The target is a bacterial HicB family protein.

Target sequence: MSYLKYKGYLGTIEPDLETGELFGKLAFIRDLITYEAETLKALEKAFQESVDGYLESCAELGKSPDQPFKGTFNVRISPELHRKAVLASSNSLNAFVSDAIQEKLMRLGA

Starting nanobody, numbered sequentially along the chain: QVQLQESGGGLVQAGGSLRLSCAASGSLSIGAYMGWYRQAPGKEREFVATIGSFGRPKYADSVKGRFTISRDNAKNTVYLQMNSLKPEDTAVYYCAVAENYLAFRRGEAGYWGQGTQVTVSS

Predicted complex (target, then binder):
């Protein structure tokens, strides 16, 4: 899936057959922020303007803007893997897990 | 709960101008679209114009170049400047608010005003 990217936000790209336009929204956040345009170039501009406007509006309202992907997530693994990971990490489980994810992604060509 | 108050309607001669205003009371979602529909006697309600919180006005073909929509986010107010008015612009003009452009365009607005009459005499 291809996303528009700007200032840490991701934007979707969808055609709307009823209007004949392109449509999208900021992905992976709770607030519903949408944009639309007739071409991909114009859609990218509308996306960027919507991110800028969203951040500006949040500041004016004293609201913390929603962020996609904060780098914190919960997972469940076996007790044995948990123990082995803790024992194998010399001074940081976070660093160990981050390195493991990076290695896996590199093997997948990511 | 959002309530919409329209103003600025009236009687005007063809070629004249009017400016409609619509103030929203209550809290709007941050990405809400505001705008206008109109309904002439014996016809279905039709889209006129809409604008999102971050700009990007959209217009029906019948009003492009003559009408201008604008918005003051601090006042939660949308304006419709109507220039070069024609008798076929005669209608009740309804303010509306929707969560996004597609919802507005489909007439699926969550909130509607009571309407203000615009009459254009020949």
């Amino acid at each position: 899936m291809s996303y528009l990217k700007y200032k840490g936000y991701l934007g979707t790209i969808e055609p709307d057959l009823e209007t004949g336009e392109l449509f999208g929204k900021l992905a992976f956040i709770r607030d519903l922020i949408t944009y639309e345009a007739e071409t991909l170039k114009a859609l990218e501009k509308a996306f960027q303007e919507s991110v800028d406007g969203y951040l500006e509006s949040c500041a004016e309202l004293g609201k913390s803007p929603d962020q996609p992907f904060k780098g914190t997530f919960n997972v469940r693994i076996s007790p044995e893997l948990h123990r082995k990971a803790v024992l194998a990490s010399s001074n940081s489980l976070n660093a160990f897990v981050s390195d493991a994810i990076q290695e896996k992604l590199m093997r997948l060509g990511a | 709960q959002v309530q919409l108050q329209e103003s600025g309607g009236g009687l005007v001669q063809a070629g004249g101008s009017l400016r409609l205003s619509c103030a929203a009371s209550g809290s709007l979602s941050i990405g809400a679209y505001m705008g206008w529909y109109r309904q002439a006697p014996g016809k279905e309600r039709e889209f006129v114009a809409t604008i999102g919180s971050f700009g990007r006005p959209k217009y029906a073909d019948s009003v492009k170049g003559r009408f201008t929509i604008s918005r003051d986010n601090a006042k939660n107010t949308v304006y419709l400047q109507m220039n070069s008015l024609k008798p076929e612009d005669t209608a009740v003009y309804y303010c509306a608010v929707a969560e996004n452009y597609l919802a507005f365009r489909r007439g699926e607005a969550g909130y509607w005003g009571q309407g203000t009459q615009v009459t254009v005499s020949s």

All structures and outcomes here come from computed predictions, and no affinity has been measured.

The first mutant has tyrosine in place of the binder's Ile30, and the predicted consequence for complex formation is a large loss relative to the starting design. Ile30, in CDR1, rests against Tyr54 and Ser57 on a target helix. With tyrosine there, the nanobody cannot be placed on the target with confidence. The longer, rigid ring may not fit where the compact isoleucine does.

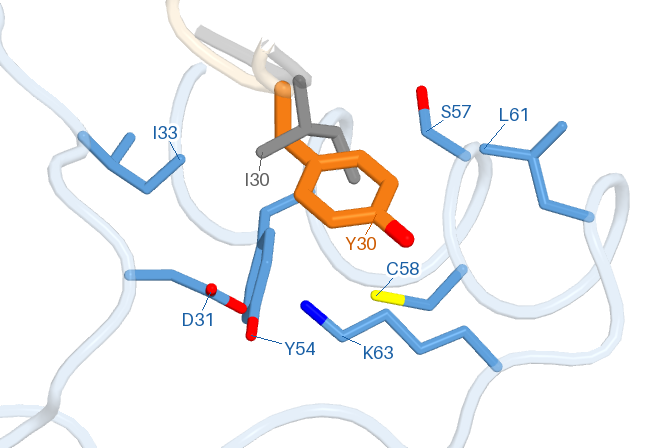
Tyrosine in place of Ile30 near target Tyr54 and Ser57, with the old side chain gray, the new one orange and target residues blue. In every panel, a dashed line is a polar contact in that particular model; a bond that most other predictions lack is treated as absent in the text.

The mutant with isoleucine in place of Leu102 is predicted to bind about as strongly as the starting design. This CDR3 leucine lies against Asp16 and Phe23 on the target's strands, whereas isoleucine reaches only Asp16. A hydrophobic side chain of the same size seems to be enough, even without the Phe23 contact. With no advantage to the change, leucine stays.

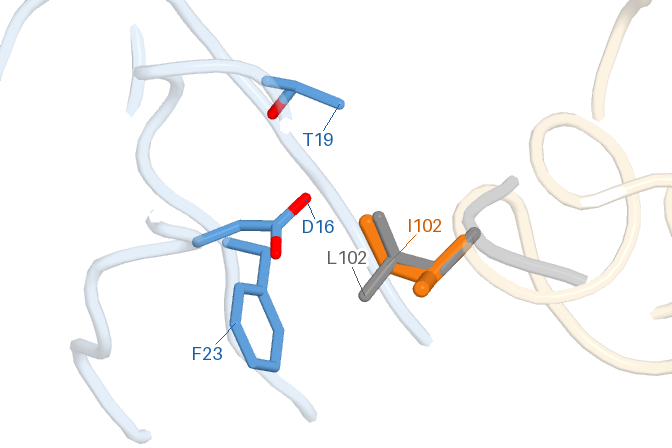
Isoleucine in place of Leu102, with target Asp16, Thr19 and Phe23.

If threonine were put in place of Phe54, predicted binding would be compromised. The CDR2 phenylalanine covers target Ile33 and the helix residues Ser50, Gly53 and Tyr54, where glycine's lack of a side chain leaves room for a flat ring. Threonine keeps only Ser50 and Gly53, and is probably too small to cover the patch. Binder Arg56 also loses its hydrogen bond to target Ser50, and binder Lys58 and Tyr101 lose their polar links to target Glu21.

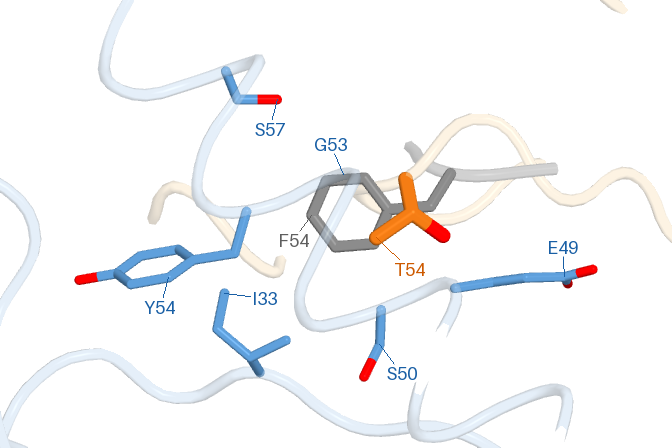
Threonine in place of Phe54, with target Ile33, Ser50, Gly53 and Tyr54.

Introduce methionine in place of Phe104 and the result is a predicted improvement in binding. Neither side chain at this CDR3 position makes lasting contact with the target, so the contacts do not explain the gain. An effect on the loop's own shape is possible but unproven. The Met104 mutant becomes the best design so far.

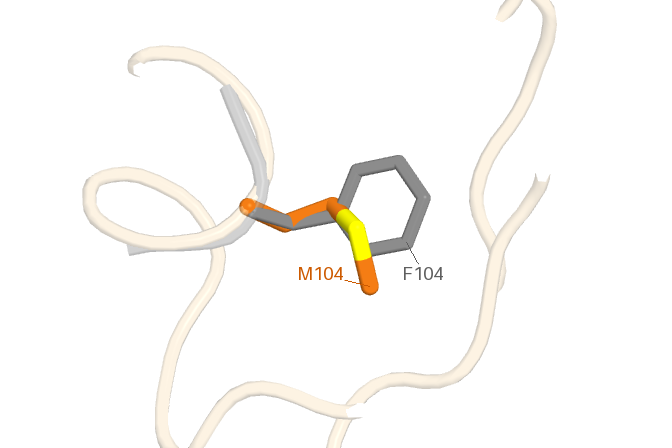
Methionine in place of Phe104, with no target residue close enough to be drawn.

For arginine in place of Phe54, the computed consequence is a loss of binding relative to the Met104 design. Arginine still touches target Gly53 and reaches out to form salt bridges with Glu56 and Glu60, but it leaves Ile33, Ser50 and Tyr54. Binder Tyr101 also gains packing against target Glu21. The charge pairs, which may have to compete with water, apparently do not repay the lost ring packing. Phenylalanine stays.

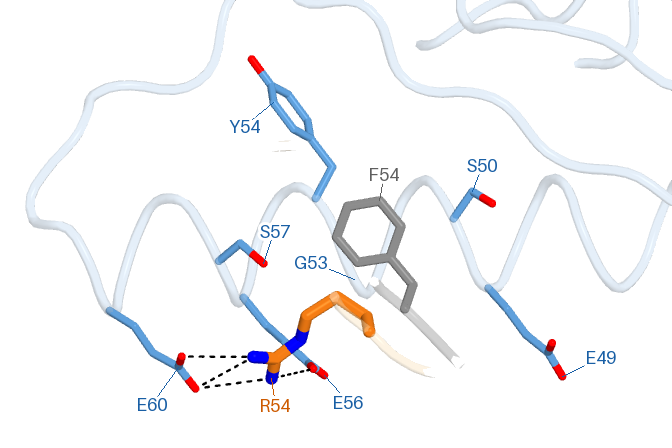
Arginine in place of Phe54, with target Gly53, Tyr54, Glu56 and Glu60.

The mutant with glycine in place of Phe54 is expected to bind far less strongly than the best design so far. Of the target patch formed by Ile33, Ser50, Gly53 and Tyr54, only a glancing contact with Gly53 remains. Removing the side chain presumably leaves that surface uncovered, and it may also loosen CDR2.

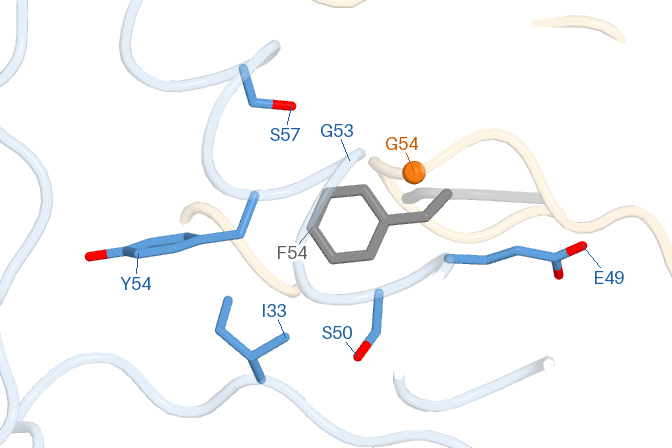
Glycine in place of Phe54, with target Ile33, Ser50, Gly53 and Tyr54.

Were tyrosine put in place of Phe54, modelled binding would be severely compromised. The ring still lies against target Ile33, Ser50 and Gly53, and the new residue hydrogen bonds to the backbone of Thr34, but contact with the target's Tyr54 disappears. Accommodating the hydroxyl may shift the ring, although the contacts alone hardly account for so large a drop.

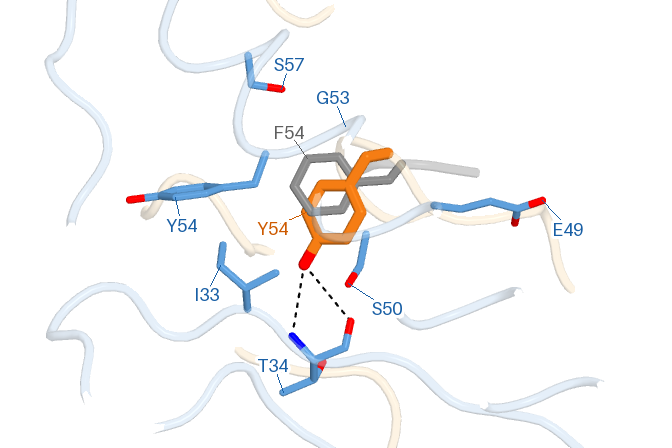
Tyrosine in place of Phe54, with target Ile33, Thr34, Ser50, Gly53 and Tyr54.

Put histidine in place of Phe54 and what follows is a predicted decline in binding. The smaller, polar ring stays against target Gly53 and makes hydrogen bonds to that residue's backbone and to Ser57. It gives up Ile33, Ser50 and Tyr54, which suggests that broad nonpolar coverage is worth more here than added hydrogen bonds. The Met104 design remains the best so far.

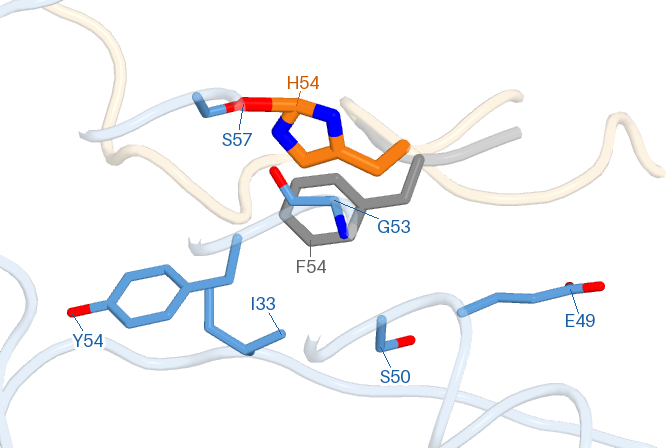
Histidine in place of Phe54, with target Gly53, Tyr54 and Ser57.

With asparagine in place of Gly31, the predicted consequence for complex formation is a gain. The CDR1 glycine only grazes target Leu32 and Ile33. Asparagine settles against both and against Thr34, hydrogen bonding to that threonine's side chain and backbone. A short amide, able to donate and accept hydrogen bonds, seems well matched to this spot where a loop runs into a strand. Elsewhere, binder Tyr101 gains packing against target Glu21, while binder Lys58 slips off target Glu36. Asn31 is carried forward alongside Met104.

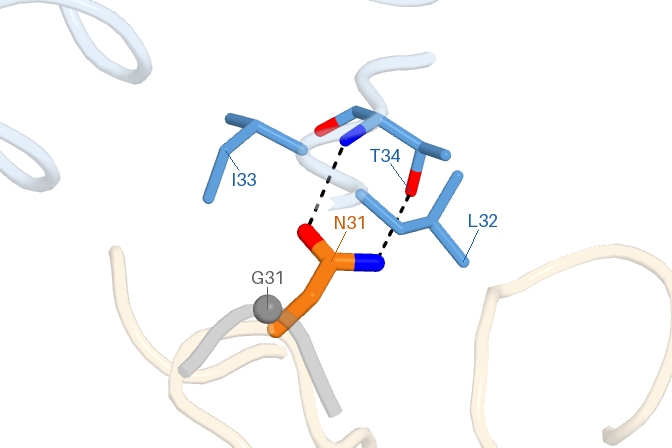
Asparagine in place of Gly31, with target Leu32, Ile33 and Thr34.

The mutant with aspartate in place of Asn100 is predicted to bind more strongly than the best design so far. This CDR3 residue keeps its contact with target Thr34 and now meets Phe23 as well. The two side chains are similar in shape, and the new charge forms no salt bridge with the target, so the gain may come from a closer seating of the loop. Asp100 joins Asn31 and Met104 in the best design so far.

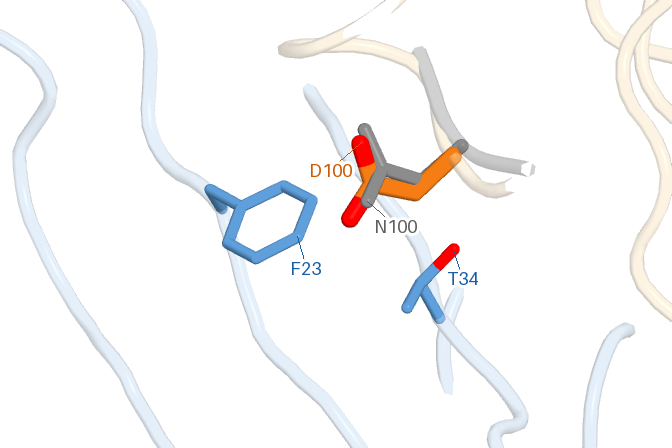
Aspartate in place of Asn100, with target Phe23 and Thr34.

If proline were put in place of Phe54, computed binding would be greatly weakened. Proline touches target Ser50 and Gly53 but misses Ile33 and Tyr54. Binder Lys58 regains target Glu36, yet in CDR3 Glu99 comes away from target Leu32 and Asp100 from target Phe23. Proline's short reach and constrained backbone may together change how the whole nanobody sits.

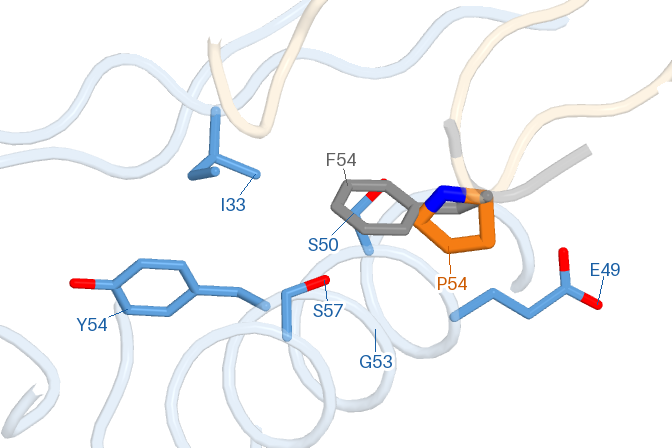
Proline in place of Phe54, with target Ile33, Ser50, Gly53 and Tyr54.

Introduce isoleucine in place of Arg56 and the prediction is a steep decline in binding. This CDR2 arginine spans a target strand and helix, lying along Tyr35 and Ala46, forming salt bridges with Glu36 and Glu49, and hydrogen bonding to Ser50. The isoleucine mutant has no reliably modelled position on the target. A short, uncharged side chain can make none of those polar interactions, which is the likely cause.

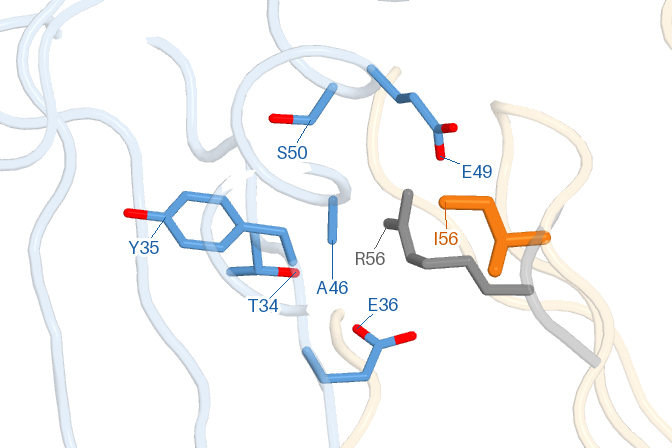
Isoleucine in place of Arg56, with target Tyr35, Glu36, Ala46, Glu49 and Ser50.

For histidine in place of Asn31, the expected consequence is a large loss of binding. Asparagine fits against target Leu32, Ile33 and Thr34 and hydrogen bonds to the last of these, whereas the modelled complex with histidine is too uncertain to describe. Histidine can form hydrogen bonds too, but its ring may be too bulky or put the polar atoms in the wrong places.

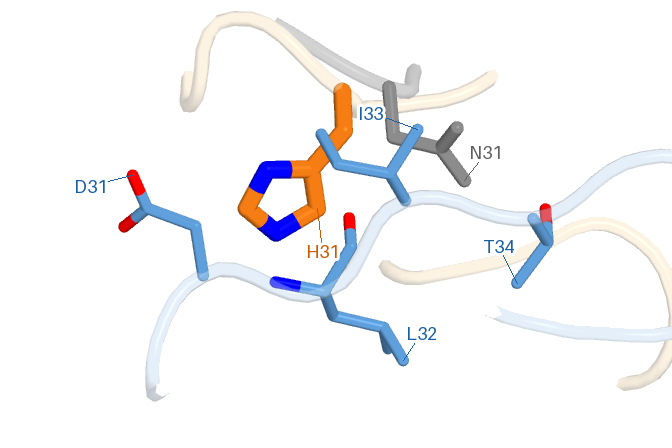
Histidine in place of Asn31, with target Asp31, Leu32, Ile33 and Thr34.

The mutant with tyrosine in place of Asn31 is predicted to bind much less strongly than the best design so far. Again no trustworthy arrangement of the complex emerges, so nothing can be said about what replaces the hydrogen bonds to target Thr34. Together with the histidine result, this suggests little room for a ring beside target Leu32 and Ile33. Asparagine stays.

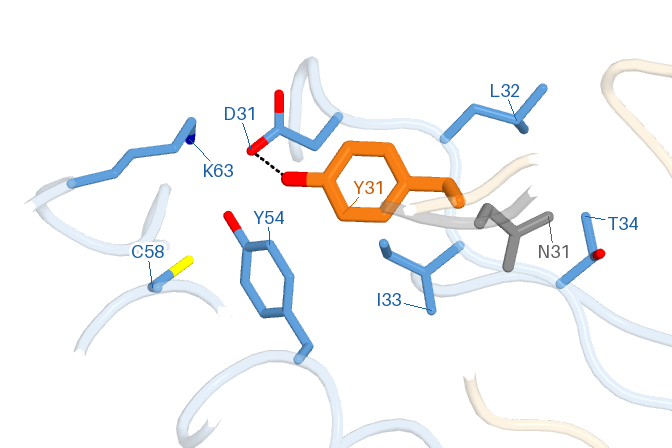
Tyrosine in place of Asn31, with target Leu32, Ile33, Thr34 and Tyr54.

If arginine were put in place of Phe54, now with Asn31 and Asp100 present, predicted binding would be badly compromised. Arginine again touches target Gly53 and abandons Ile33, Ser50 and Tyr54, but this time it pairs with Glu56 and not with Glu60. Binder Arg56 also loses its salt bridge to target Glu49. In both backgrounds, the nearby acidic residues seem a poor substitute for the surface that phenylalanine covers.

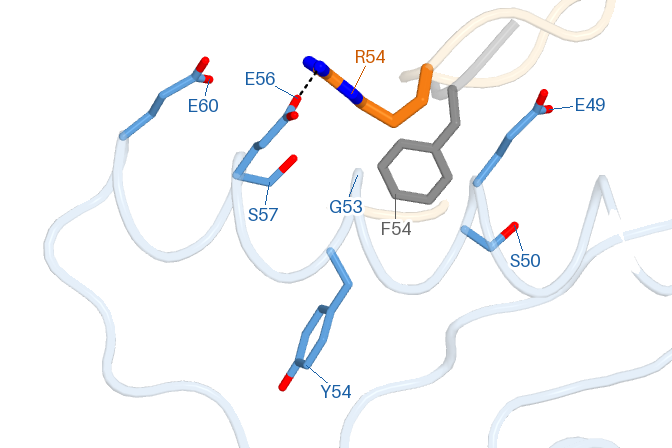
Arginine in place of Phe54, with target Gly53, Tyr54, Glu56 and Glu60.

Put glycine back in place of Asn31 and what you get is a decline in modelled binding. The residue loses its hydrogen bonds to target Thr34 and merely brushes Leu32 and Ile33. Its neighbor Ile30 leaves target Ile33, Leu61 and Lys63 and picks up target Asp31. Binder Tyr33 gains a hydrogen bond to the backbone of target Thr34, evidently without making up the difference. The reversal supports the earlier gain and suggests that Asn31 also helps to position Ile30.

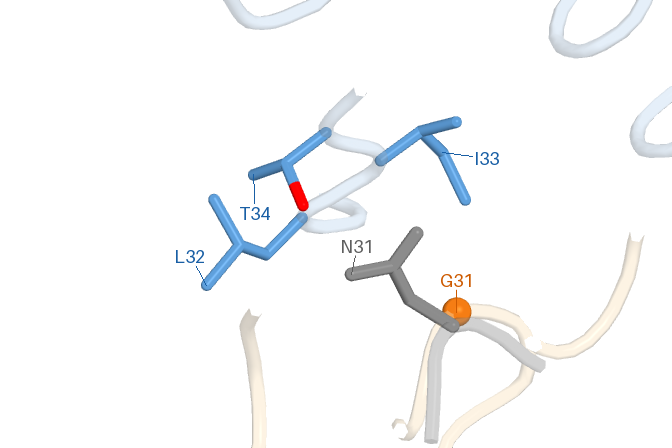
Glycine in place of Asn31, with target Leu32, Ile33 and Thr34.

With alanine in place of Leu102, the predicted consequence for complex formation is a loss. Alanine reaches neither target Asp16 nor Phe23. Nearby, binder Asp100 loses target Phe23 and binder Arg106 loses its salt bridge to target Asp16, although binder Lys58 regains target Glu36. Since isoleucine is tolerated in the starting design, this position probably needs enough hydrophobic bulk to support CDR3 against the target, rather than leucine's exact shape.

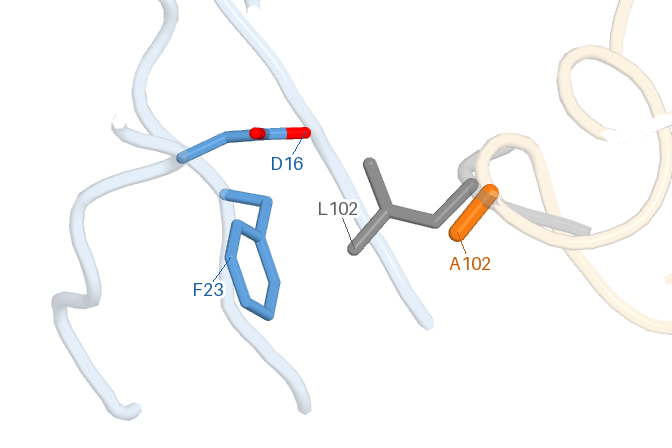
Alanine in place of Leu102, with target Asp16 and Phe23.

The best design overall has asparagine in place of Gly31, aspartate in place of Asn100 and methionine in place of Phe104. It is predicted to bind far better than the starting design, and its interface is modelled with confidence.

Final sequence: QVQLQESGGGLVQAGGSLRLSCAASGSLSINAYMGWYRQAPGKEREFVATIGSFGRPKYADSVKGRFTISRDNAKNTVYLQMNSLKPEDTAVYYCAVAEDYLAMRRGEAGYWGQGTQVTVSS

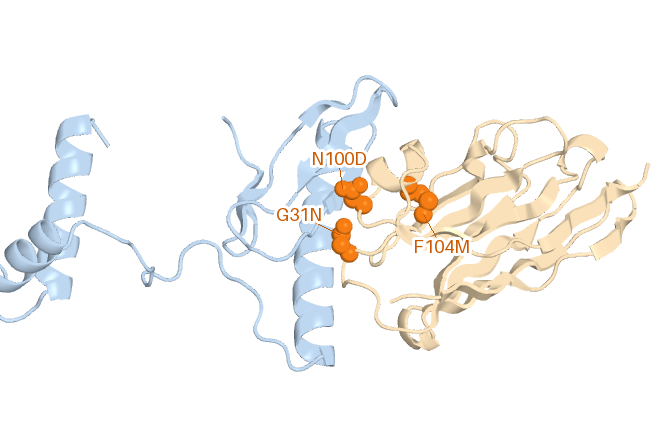
The final complex, with the target pale blue, the binder pale orange and the side chains that differ from the start as orange spheres.

Against this target, the predictions favor a CDR2 that combines a nonpolar ring with a long, positive side chain. Binder Phe54 covers target Ile33, Ser50, Gly53 and Tyr54, and every replacement tried loses that tyrosine contact and fares worse. Binder Arg56 pairs with target Glu36 and Glu49 and hydrogen bonds to Ser50. In CDR1, they favor compact side chains: isoleucine at 30 against target Ile33, Tyr54, Leu61 and Lys63, and asparagine at 31 to hydrogen bond with target Thr34.

In CDR3, they favor aspartate at 100 beside target Phe23 and Thr34, a leucine-sized hydrophobic residue at 102 by target Asp16, and methionine at 104, whose benefit remains unexplained. The final model also pairs binder Tyr33 with target Glu36, Lys58 and Tyr101 with target Glu21, Glu99 with target Leu32, and Arg106 with target Asp16 and Glu18, though none of these binder positions is tested by mutation.

The predictions argue against aromatic rings at 30 or 31, removing the side chain at 31, a short hydrophobic residue at 56, shrinking 102 to alanine, and trading the packing of Phe54 for hydrogen bonds or salt bridges.